Engineer: The target is Archease, from Archaea: MAYSYVFRDHTADILFEVHANSSRDICKGAALALFETMVDPTSVAGTNTFQVHVDADTIEHLLFDFLSELIFIKDAEAVIFKDLSVKILETGDGLELEAEITGDHIDLPKHDLKVDVKAVTLHLFKVEEKDGLWNATVLLDI

The starting design is a minibinder of 88 residues: GREEELERRRAEDVEEVARLQVLLHEAEMQAEADVAAIQAEGGGAEAEARIAAVLQPYYATRGYLQHDIPKLQLDIWKIDEELARIRQ

Co-folded model of the target and the binder:
Amino acid sequence: MAYSYVFRDHTADILFEVHANSSRDICKGAALALFETMVDPTSVAGTNTFQVHVDADTIEHLLFDFLSELIFIKDAEAVIFKDLSVKILETGDGLELEAEITGDHIDLPKHDLKVDVKAVTLHLFKVEEKDGLWNATVLLDI
Amino acid sequence: GREEELERRRAEDVEEVARLQVLLHEAEMQAEADVAAIQAEGGGAEAEARIAAVLQPYYATRGYLQHDIPKLQLDIWKIDEELARIRQ
């Protein structure tokens, strides 16, 4: 072969996997992974609370919408998150998720920000359940 | 019928995602240009504060534009699942 070359695509993305024993805990674990991607949680006092509500027909759609809503609130309100509590309720029409998020308004001298997360992507996004074991894969656009 | 209605909604959603993505890209390019201009004047804590001030309106704009995109993407996803069921 006289010569060769290759083009390589280098897109900065973060992929995480979550393992849990319930639909509530897969959603909570995914949110915590997102939070830790964005900030060192020890730098967040967590003196404010935020309420989030989303609806969907499946846990997979629910988690996509939930994580997207968290990223929206972070950007729109200039806030950063530390922890959360999650409730999931089955309804006649599907699923409801209610979350109480603890965090604070961003204070750059105080908060040790890590990655600027732009979005959750549909690429590689997946939530599966088998025999009570939940697994999720989330790819973040950064 | 129902299939044709779903296809029309899907096409509308795809067009709106594309429109919003263009607006988002334009906002990002403007923010990058503003940051680059500040960096060209020098570094340090004062430059970092000015950069943060320039980026704050961009993050707000990104937040509002990015609020609709995942909702539309989810609708497209649900439409594709329903079309697959109809076509079985």

Where do they meet?

Analyst: The structures and binding effects here are all predictions, not measurements, and may be mistaken. The binder's second helix lies along a helical stretch of the target that mixes His61, Phe64 and Phe72 with acidic Asp65, Glu69 and Asp75. Target residues from Asp116 to Phe125 flank it, and Glu28 in the binder's first helix reaches target Lys118.

Engineer: What do Y59R, A60V and R62N do together?

Analyst: All are in the second helix. Binder Tyr59 grazes target Asp75 and Asp116, Ala60 grazes Asp75, and binder Arg62 forms salt bridges with both aspartates. The variant is expected to be a much weaker binder. Its Arg59 pairs with target Asp75 and its Val60 makes only light contact, while Asn62 has no lasting partner. Losing the Arg62 bridges is the likeliest cause.

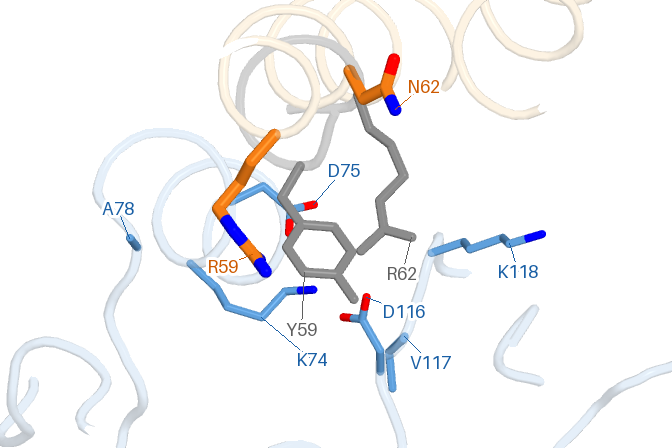
Y59R and R62N near target Asp75 and Asp116, with old side chains gray, new ones orange and target residues blue. The close-ups each come from a single predicted structure, whose polar contacts are dashed; the text counts only contacts that most of the models share.

Engineer: And Y59H alone?

Analyst: The binder's tyrosine only skims target Asp75 and Asp116. Predicted binding is about unchanged. The histidine hydrogen bonds to Asp116, but a bond at the rim may gain little over one to water.

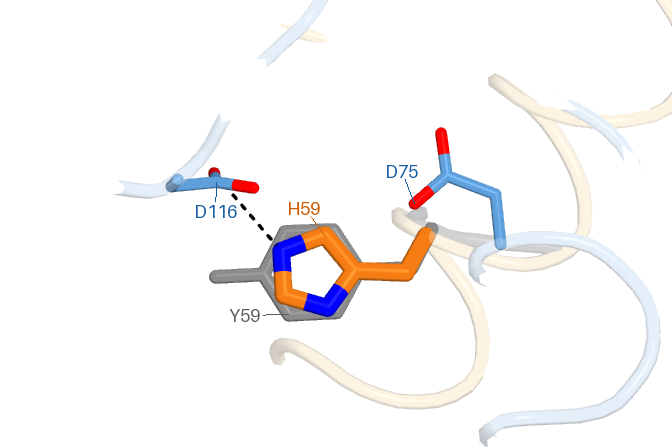
Y59H beside target Asp75 and Asp116.

Engineer: What about A52L, Y59L and L74G?

Analyst: Binder Ala52 has no regular contact, Tyr59 is peripheral, and Leu74 rests against target His61 and Asp65. A far weaker binder is expected. Binder Leu52 reaches target Leu108 and Leu59 stays marginal, but Gly74 loses contact and binder Lys71 loses its salt bridges. Glycine may both leave a gap and loosen the helix.

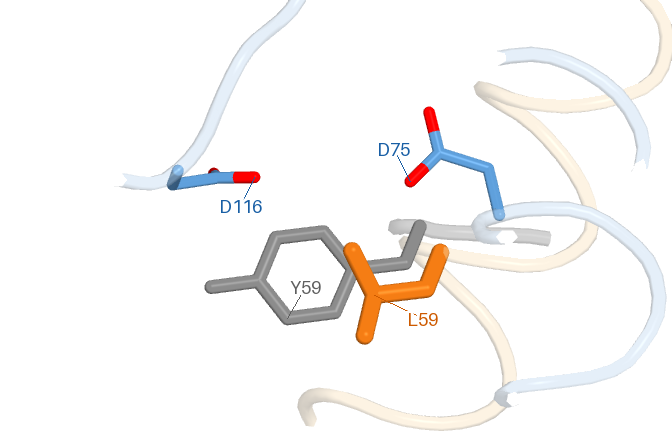
Y59L beside target Asp75 and Asp116.

Engineer: How does A60L fare?

Analyst: Binder Ala60 just brushes target Asp75. This should be an equally strong binder, or nearly so, by prediction. The leucine meets target Ala76, while binder Lys71 loses its bridge to target Glu69, so small effects may cancel.

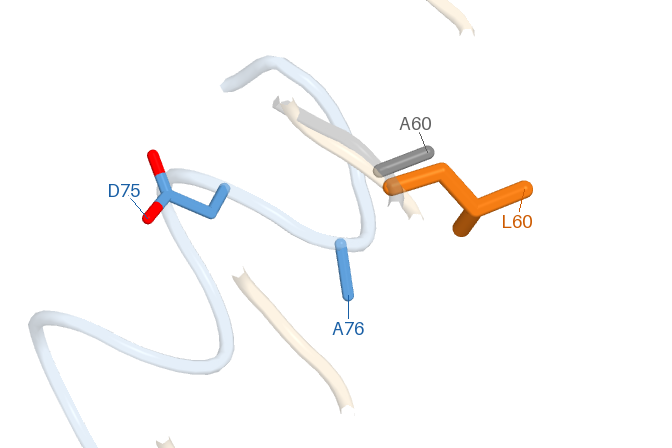
A60L near target Asp75 and Ala76.

Engineer: The next step combines D13Y, Q21E and Y59F. What happens?

Analyst: Binder Asp13 and Gln21, in the first helix, have no steady partners, and Tyr59 is at the rim. Expected binding stays level. The phenylalanine leans on target Asp116, and the other substitutions remain out of contact, which probably limits their influence.

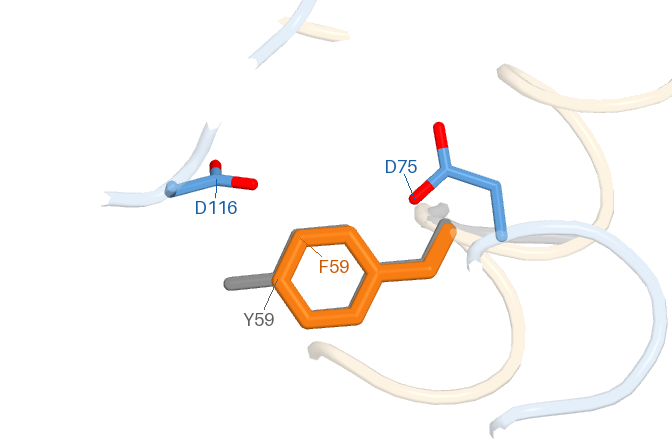
Y59F with target Asp75 and Asp116.

Engineer: And Y59N, R62Y and L74E?

Analyst: Besides binder Tyr59, these replace the arginine bridging target Asp75 and Asp116 and the leucine against target His61 and Asp65. The result is expected to be a much weaker binder. It cannot be placed reliably, so there are no contacts to interpret. Plausibly, removing a positive charge and adding a negative one suits this acidic surface poorly.

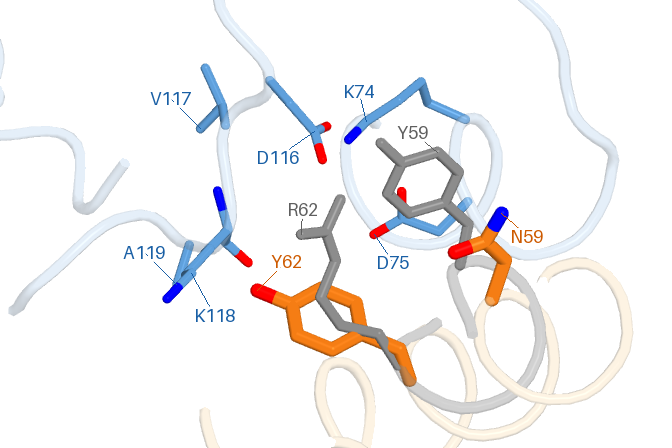
R62Y and Y59N with target Asp75, Asp116 and Lys118.

Engineer: What comes of Q21E, A60V and Q73L?

Analyst: Binder Gln21 is off the interface, Ala60 grazes target Asp75, and Gln73 lies against target Leu122. This is expected to be a stronger binder, and it replaces the starting design as the parent. Its Glu21 remains out of contact, Val60 brushes target Asp75 and Ala76, and Leu73 only skims Leu122. These contacts don't explain the gain, and no single substitution can be credited.

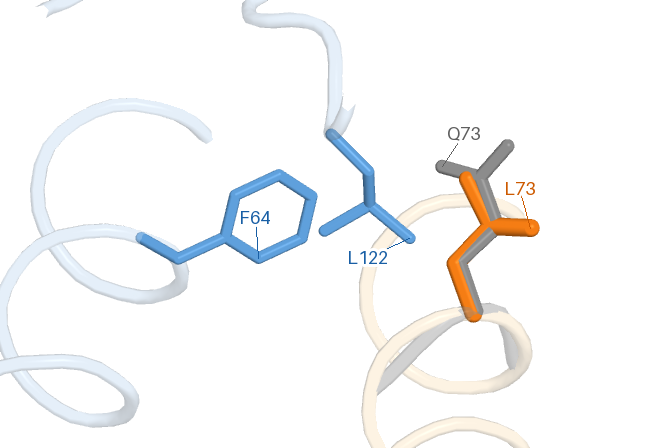
Q73L near target Phe64 and Leu122.

Engineer: What does P70N do on that parent?

Analyst: Binder Pro70 sits within the second helix, against target Phe64 and Ser68. A much stronger binder is expected, and the substitution is carried forward. The asparagine keeps that packing and hydrogen bonds to target Ser68 and the backbone of Val120. Binder Gln66 also gains contact with target Ala119, and binder Leu74 with Phe64. A small polar side chain seems to suit this spot, and removing proline, which cannot donate a backbone hydrogen bond, may let the helix settle better.

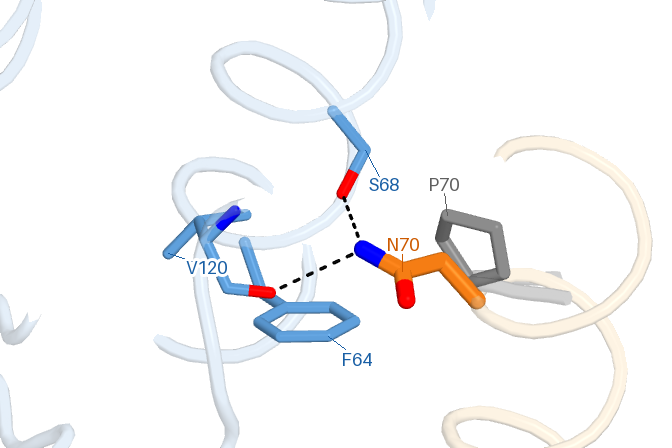
P70N among target Phe64, Ser68 and Val120.

Engineer: And Y59F by itself?

Analyst: Binder Tyr59 still lightly touches target Asp75 and Asp116. Binding is predicted to be much the same. Phenylalanine makes the same glancing contacts, suggesting that the hydroxyl contributes little.

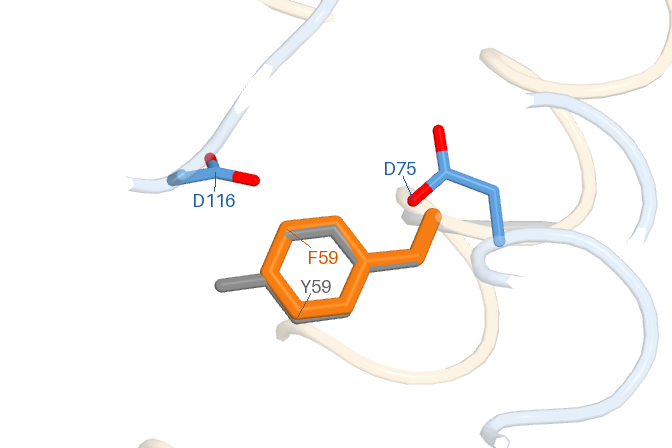
Y59F next to target Asp75 and Asp116.

Engineer: How about Q56M, L74N and K78V?

Analyst: Binder Gln56 grazes target Ala78, Leu74 covers target His61, Phe64 and Asp65, and binder Lys78 rests on His61. The variant is expected to be a comparable binder, so the parent stays. Methionine and valine keep their predecessors' contacts. The asparagine still meets Phe64 and hydrogen bonds to Asp65 and the His61 backbone, so polar contacts may make up for lost packing.

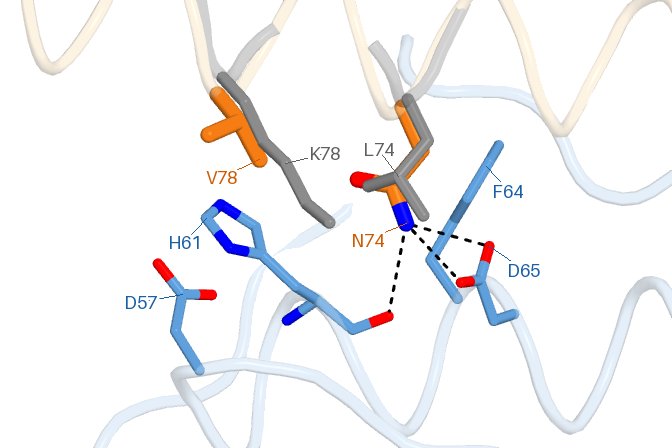
L74N and K78V near target His61, Phe64 and Asp65.

Engineer: What follows from R62K, G63E and K71Y?

Analyst: Binder Arg62 bridges target Asp75 and Asp116, Gly63 skims target Phe72 and Asp75, and binder Lys71 bridges target Asp65 and Glu69. The expectation is a far weaker binder. No trustworthy bound arrangement emerges. The glutamate could crowd and repel Asp75, and tyrosine cannot form salt bridges, but the effects cannot be separated.

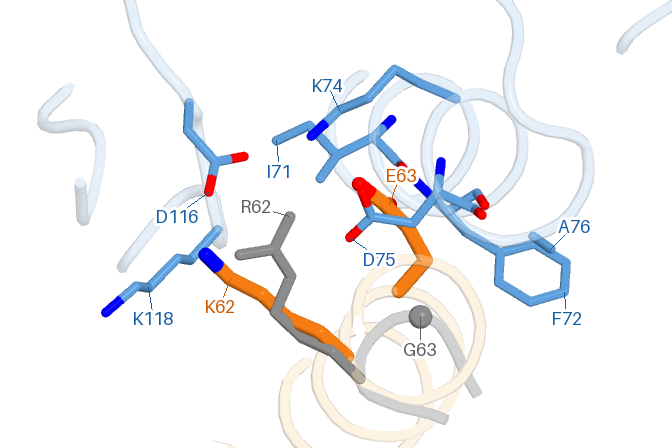
R62K and G63E, laid onto the parent's pose, near target Phe72, Asp75 and Asp116.

Engineer: And E28D, R62G and E81L?

Analyst: Binder Glu28 pairs with target Lys118, which binder Arg62 also touches while bridging its aspartates. Binder Glu81 hydrogen bonds to target His61. This too is expected to be a much weaker binder. Its Asp28 and Gly62 lose contact, and Leu81 only brushes His61. The missing salt bridges probably account for much of the drop.

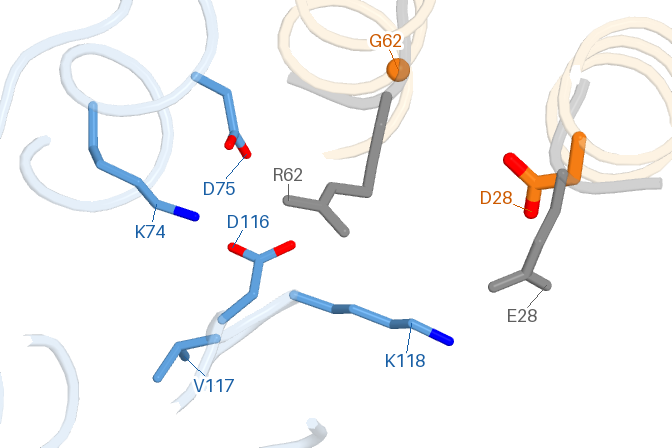
R62G and E28D near target Asp75, Asp116 and Lys118.

Engineer: What about a step with N70D, L73F and L74A?

Analyst: Binder Asn70 bonds to target Ser68 and Val120, Leu73 skims target Leu122, and Leu74 covers target His61, Phe64 and Asp65. Predicted binding holds about steady. Binder Asp70 rests on Ser68 without the hydrogen bonds, Phe73 stays marginal, Ala74 keeps only Phe64, and binder Lys71 loses its bridge to Asp65. The contacts don't explain this tolerance, which suggests that the asparagine's hydrogen bonds are not essential.

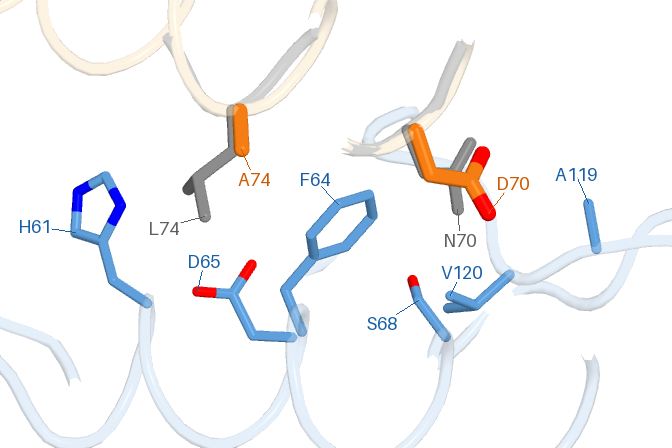
N70D and L74A with target His61, Phe64, Asp65, Ser68 and Val120.

Engineer: What does R62K do alone?

Analyst: Binder Arg62 spans target Asp75 and Asp116 and lies against target Lys118. The variant is expected to be a weaker binder. The new lysine keeps the Asp75 bridge and bonds to the Lys118 backbone, but loses Asp116. Charge alone seems insufficient, probably because arginine's longer, forked side chain can engage both aspartates.

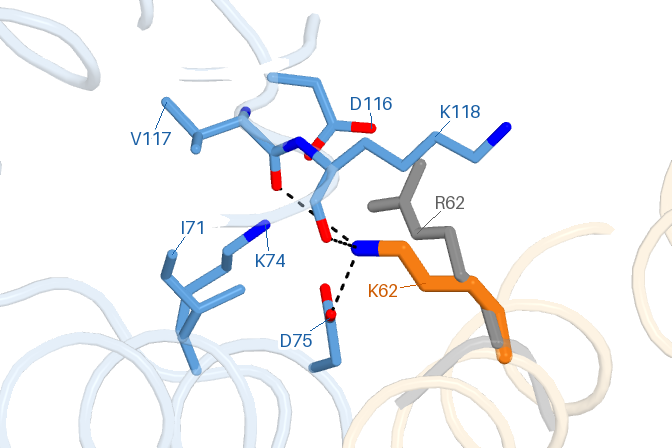
R62K among target Asp75, Asp116 and Lys118.

Engineer: And N70L, K71S and L74D?

Analyst: Binder Asn70 bonds to target Ser68 and Val120, Lys71 bridges target Asp65 and Glu69, and Leu74 sits over target His61, Phe64 and Asp65. A weaker binder is expected. Its Leu70 touches only Phe64, Ser71 has no partner, and Asp74 bonds to His61 but lies close to Asp65. Lost polar contacts and that repulsion may both contribute.

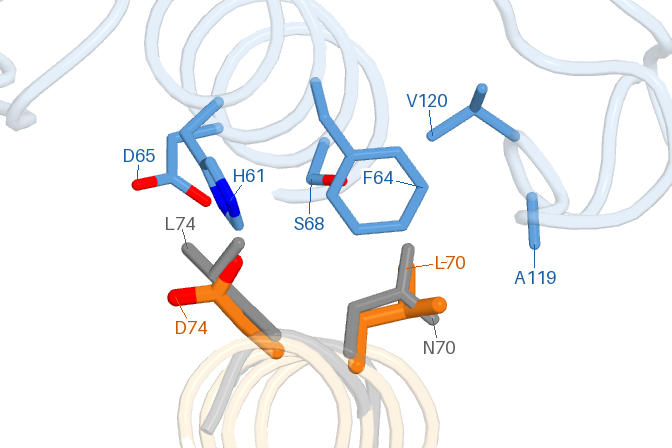
N70L and L74D near target His61, Phe64, Asp65 and Ser68.

Engineer: How does Y59H fare on this parent?

Analyst: Binder Tyr59 grazes target Asp75 and Asp116. The variant is expected to be neither a stronger nor a weaker binder. Histidine merely brushes the same residues, consistent with an undemanding rim position.

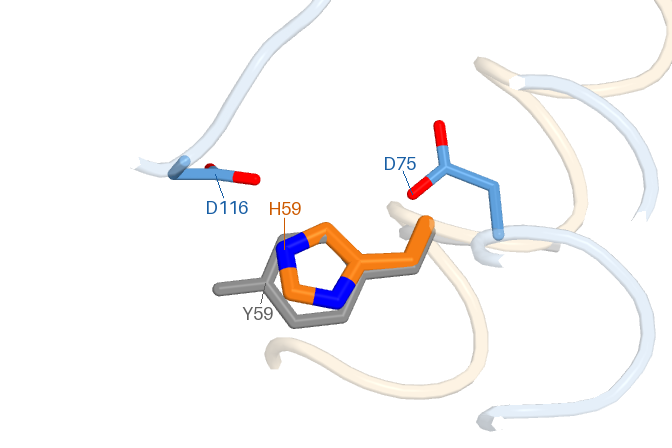
Y59H alongside target Asp75 and Asp116.

Engineer: Which design is best overall?

Analyst: The one carrying Q21E, A60V, P70N and Q73L. It is expected to be a much stronger binder than the start, with a confidently modelled interface. Its sequence is: GREEELERRRAEDVEEVARLEVLLHEAEMQAEADVAAIQAEGGGAEAEARIAAVLQPYYVTRGYLQHDINKLLLDIWKIDEELARIRQ

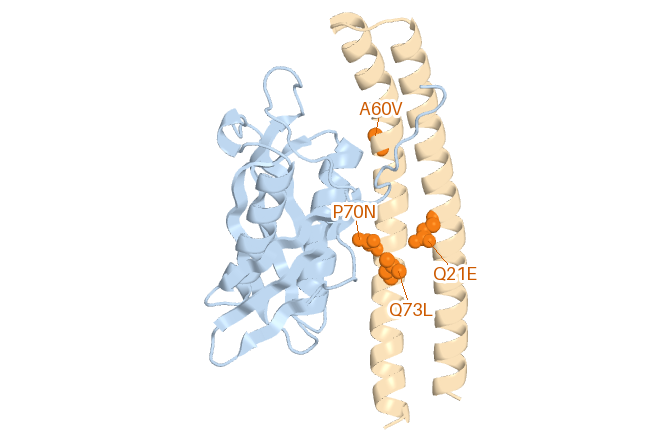
The final complex, with the target pale blue, the binder pale orange and the side chains that differ from the start as orange spheres.

Engineer: So what does this target want from a binder?

Analyst: The predictions favor a helix that offers positive charges to the target's acids. The clearest case is binder Arg62, facing target Asp75 and Asp116, where even lysine falls short. Binder Lys71 pairs with target Asp65 and Glu69, and binder Glu28 with target Lys118, though neither is changed in isolation.

At binder position 70, they favor a small polar residue such as asparagine over proline. Binder Trp77 spreads its large ring across target Glu60, His61, Phe64, Leu122 and Phe125, and binder Tyr64 and His67 cover target Phe72, but their importance is inferred from contacts alone.

Binder position 74 accepts leucine, asparagine or alanine, whereas glycine and acids there appear only in combinations predicted to bind more weakly. An acid at binder position 63 is suspect on similar grounds. Binder position 59 tolerates several aromatic side chains but offers little predicted gain.